Biochemist: The target is an amine oxidase domain-containing protein from Alphaproteobacteria, possibly just one domain of it: MRIGIIGAGMAGLSCAHALRDQGHHPVLFDKSRGPGGRMSTRRIDTPLGEAAFDHGAQYLTARDPAFVAQVDRWAQAGHVARWSPAGSDAWVGTPAMNAPVRAMASDLDVRWNMAIDSLHHDGEWRIGDERYDVAIVAVPAEQVAPLVATHDGALADAARSAVSDPCWTVMAAFDGPVPLACDRVTDLGAIGSAVRNSAKPGRTGPEAWVLQAKADWSREHLEDTPDMVEQALLAAFADHIGAASPNVIATSAHRWRYAKTNALDRGAFWNADIQLGACGDWLLGPRIEAAWLSGQRLASLVGPTGSTAAEGDH

The starting design is a 68-residue minibinder: DDDDDDDEEIKKLVKRFLRLARKERGKNPERFKSLQKIFFIIQKMIKRGDSFETIASLLIETIRELER

Where do they meet?

Structural biologist: Two binder helices lie against the target's I44 to G49 and V248 to T251, both running between strand and loop, with its acidic D227 and E230 on a nearby helix. All structures and binding effects here are computational predictions, with no experimental measurements behind them.

Biochemist: Take the binder replacements R25I and Q36L. R25 touches the target's L48, and Q36 its P47 and I249.

Structural biologist: This variant is far less likely to bind, by the model, and cannot be placed reliably. Either replacement could be responsible.

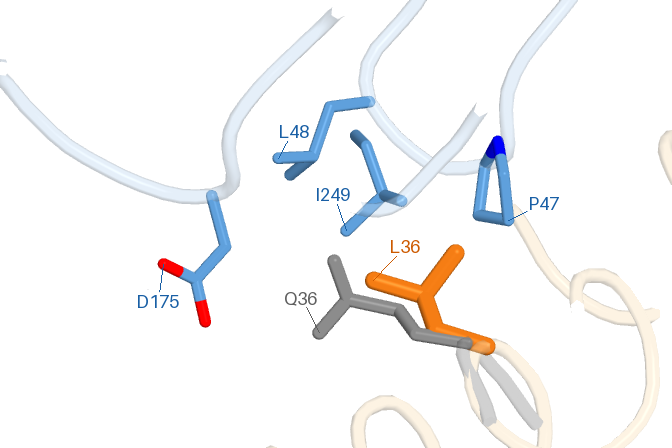
Q36L overlaid on the parent's pose near target P47, L48 and I249, with the old side chain gray, the new one orange and target residues blue. These views use one predicted model apiece and draw its polar contacts as dashes; the description keeps to bonds found in a majority of the models.

Biochemist: What about F32R with K44Q? F32 rests on target P47 and L48, while K44 forms a salt bridge with target D227.

Structural biologist: Expect a much weaker binder, with no dependable pose. Charge on a nonpolar patch and a missing ion pair are both plausible causes.

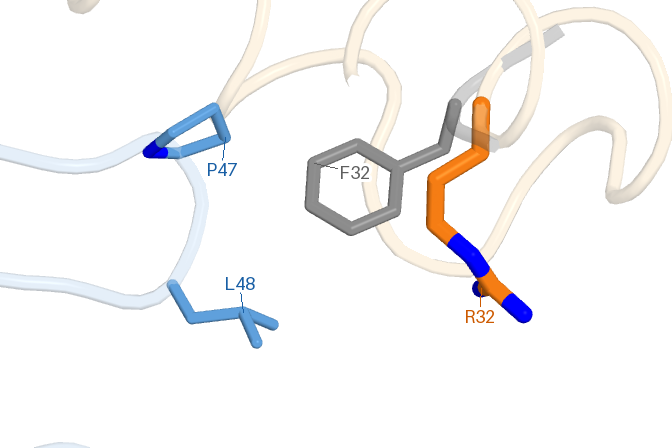
F32R overlaid on the parent's pose, beside target P47 and L48.

Biochemist: And R22K with K47R? R22 pairs with target D45, hydrogen-bonds to the T46 backbone and touches P47. Binder K47 pairs with target E230 and hydrogen-bonds to T251.

Structural biologist: By the model, binding is far less likely, and the placement is uncertain. Both charges survive, so reach or hydrogen-bonding geometry may matter at one position or both.

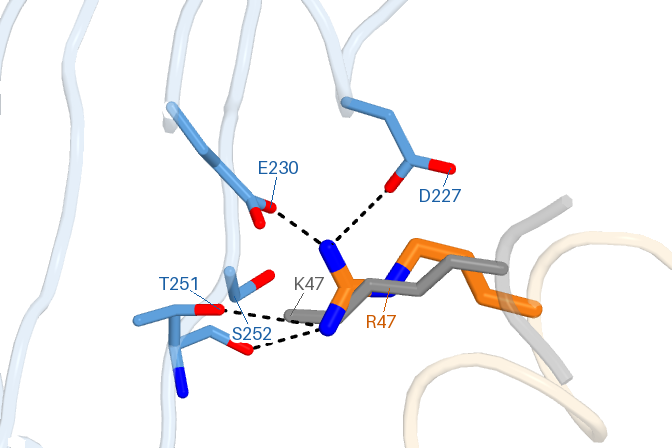
K47R near target D227, E230 and T251.

Biochemist: G49N changes a binder loop residue with no steady target contact.

Structural biologist: It is about as likely to bind as the parent, by the model. The asparagine makes no lasting contact either, and the parent stays.

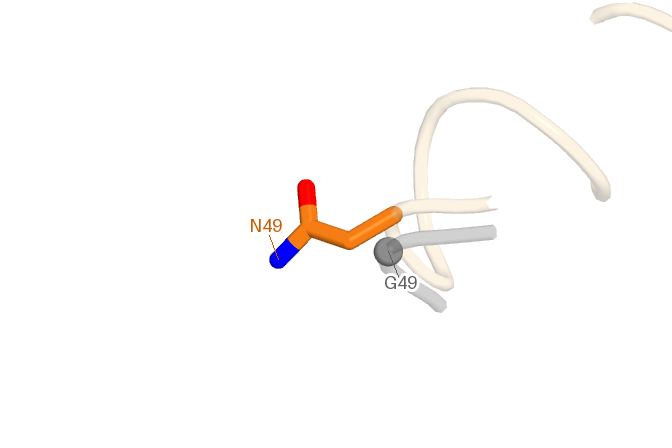
G49N, with no target residue close enough to draw.

Biochemist: How about L18F with R22L? L18 lies along target D45, T46 and P47, the stretch R22 also holds.

Structural biologist: A far weaker binder is expected, without a trustworthy pose. Leucine cannot supply arginine's polar bonds, and phenylalanine may crowd the loop.

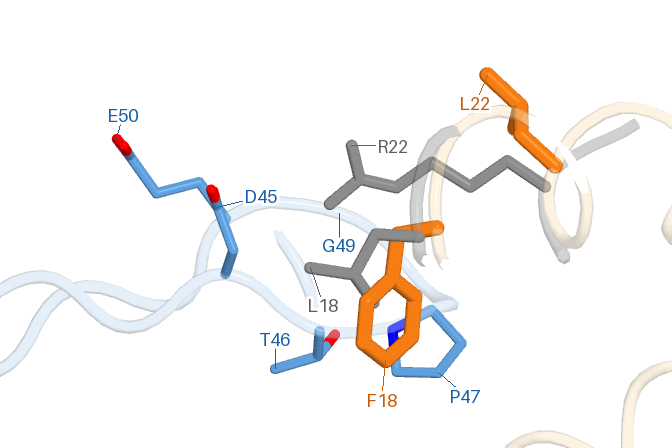
L18F and R22L overlaid on the parent's pose, near target D45, T46 and P47.

Biochemist: Suppose R22S, again at the D45 salt bridge, comes with F40M. F40 covers target V248, I249 and A250.

Structural biologist: The model makes binding much less likely and settles on no arrangement. Serine is probably too short to reach D45, and methionine lacks the ring's flat surface. R22 looks important, though it always changes alongside another residue.

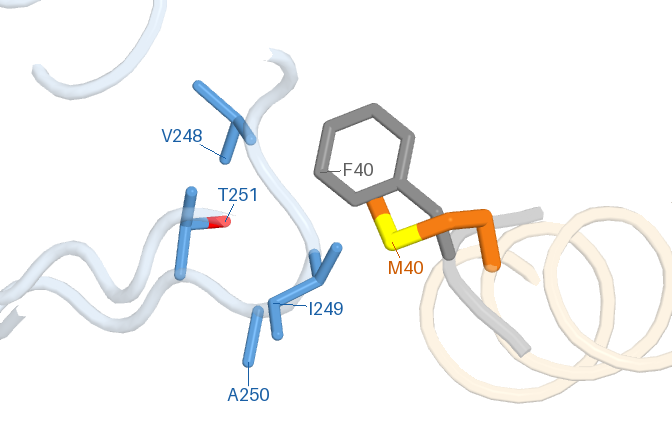
F40M beside target V248, I249 and A250.

Biochemist: Then F39R with K44H? F39 contacts target T46 and P47, and K44 is D227's partner.

Structural biologist: This one is expected to be a much weaker binder, with no credible pose. Arginine may suit the proline surface poorly, and the shorter, mostly neutral histidine is a doubtful substitute for lysine.

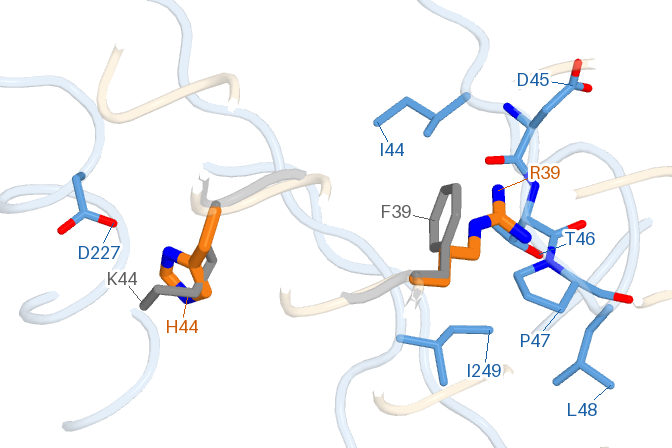
F39R and K44H overlaid on the parent's pose, near target T46, P47 and D227.

Biochemist: Consider K11E with Q36L. K11 has no steady target contact, and Q36 sits against target P47 and I249.

Structural biologist: The variant is more likely to bind, by the model, and becomes the parent. L36 keeps those contacts and adds target L48, while E11 stays clear. Leucine plausibly suits this nonpolar patch, though K11E could contribute. That casts suspicion on R25I in the earlier pairing.

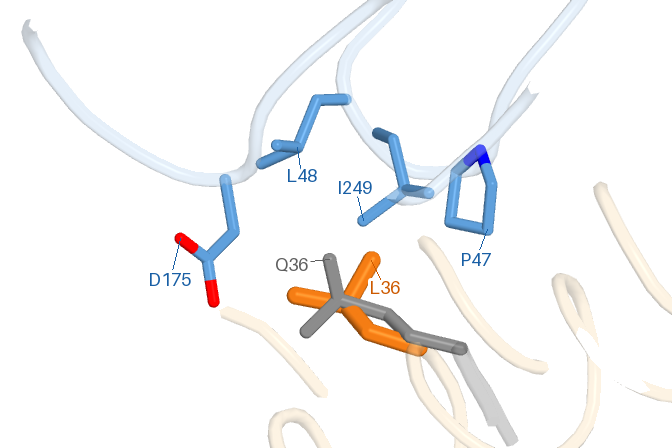
Q36L among target P47, L48 and I249.

Biochemist: From there, L36I with K44N? L36 touches target P47, L48 and I249, and K44 still pairs with D227.

Structural biologist: That is expected to be a weaker binder. I36 touches the same residues, but N44 loses the salt bridge and binder R25 leaves target L48. The lost ion pair is a likely cost, although isoleucine's branching could also shift the fit.

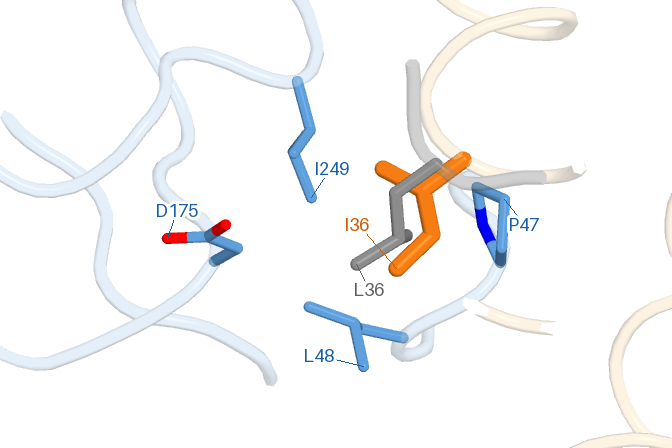
L36I beside target P47, L48 and I249.

Biochemist: What does K47L do alone? The lysine has that salt bridge to target E230 and hydrogen bonds to T251.

Structural biologist: It is expected to give a stronger binder, and is carried forward. L47 only grazes target E230, T251 and S252. However, binder F40 now reaches T251, and binder Q43 contacts A250 and hydrogen-bonds to the T251 backbone. Removing the lysine may let the helix settle against that strand.

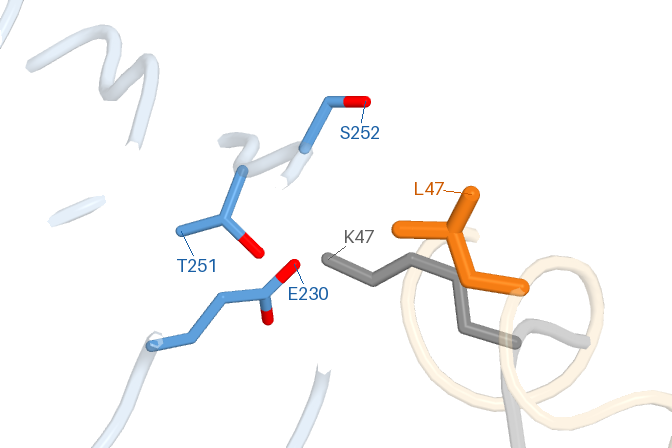
K47L near target E230, T251 and S252.

Biochemist: And F32R by itself, replacing the ring on target P47 and L48?

Structural biologist: Binding becomes far less likely, by the model, with no reliable placement. This replacement suffices to do the damage, presumably by putting charge where nonpolar packing is needed.

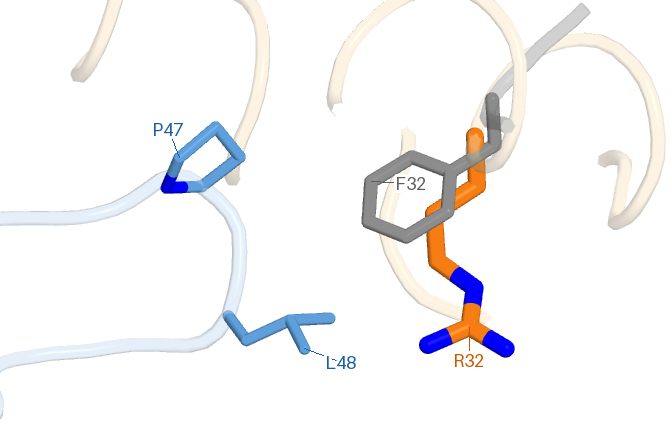
F32R next to target P47 and L48.

Biochemist: What of L18Q with L36F? L18 meets target D45 to P47, and L36 meets P47, L48 and I249.

Structural biologist: The expectation is a far weaker binder, its position unresolved. Glutamine may be too polar or phenylalanine too bulky; the pair cannot tell us which.

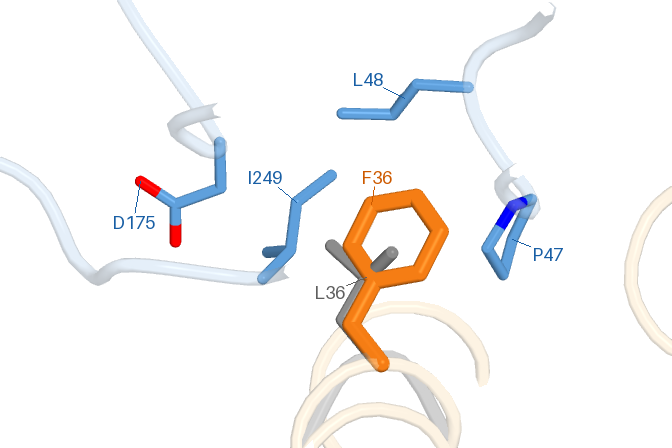
L36F overlaid on the parent's pose, near target P47, L48 and I249.

Biochemist: D4E lengthens an acidic binder residue that has no stable target contact.

Structural biologist: Expected binding is essentially unchanged. E4 also stays off the target, and the replacement is not kept.

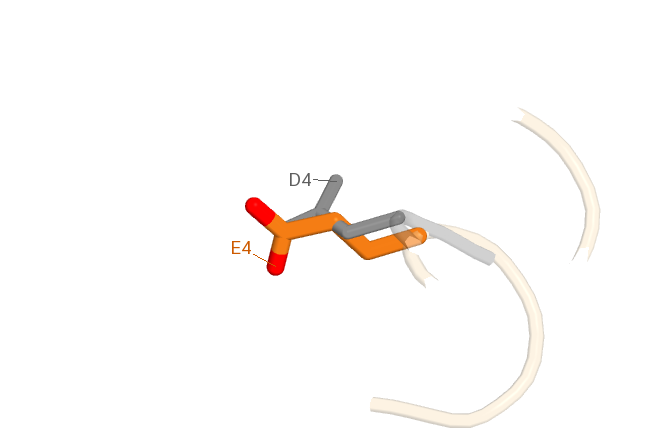
D4E, with no target residue near enough to show.

Biochemist: And D4E together with Q43H? Q43 touches target A250 and hydrogen-bonds to the T251 backbone.

Structural biologist: By the model, this variant is more likely to bind, and both replacements are kept. H43 preserves the hydrogen bond and lies against target I44, A250 and T251, while binder F39 gains I249. Since D4E alone makes little difference, histidine probably earns the credit, its ring adding surface while still bonding.

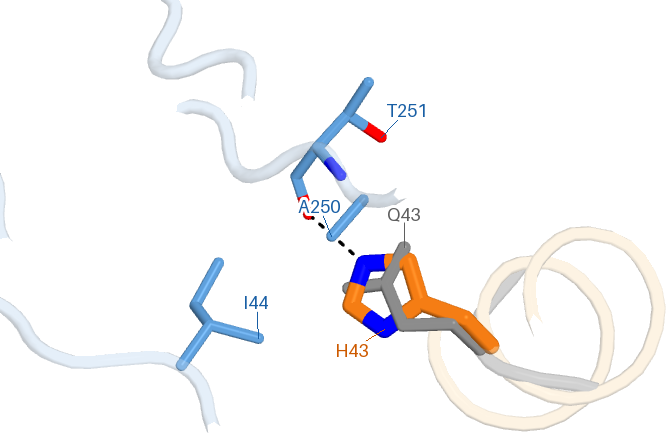
Q43H against target I44, A250 and T251.

Biochemist: Which design is best overall?

Structural biologist: That one, carrying D4E, K11E, Q36L, Q43H and K47L. It has a confidently predicted interface and is expected to be a far stronger binder than the start: DDDEDDDEEIEKLVKRFLRLARKERGKNPERFKSLLKIFFIIHKMILRGDSFETIASLLIETIRELER

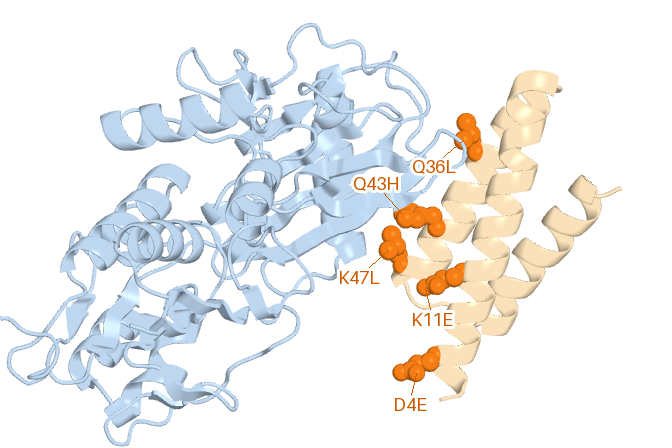
The final complex, target pale blue and binder pale orange, with side chains that differ from the start as orange spheres.

Biochemist: So what does this target want from a binder?

Structural biologist: The predictions favor nonpolar cover for the target's P47, L48 and V248 to A250, supplied by binder L18, F32, L36, F39 and F40. They favor arginine at binder position 22 for target D45, R25 against L48, and lysine at 44, which finally pairs with both D227 and E230. Along target T251, they prefer histidine at 43, bonding to the backbone, and leucine over lysine at 47, so not every salt bridge is worth keeping.

Above all, avoid arginine at 32. Be wary too of replacing L18, R22, R25, F39, F40 or K44, or of swapping L36 for isoleucine or phenylalanine, although that evidence comes only from paired replacements.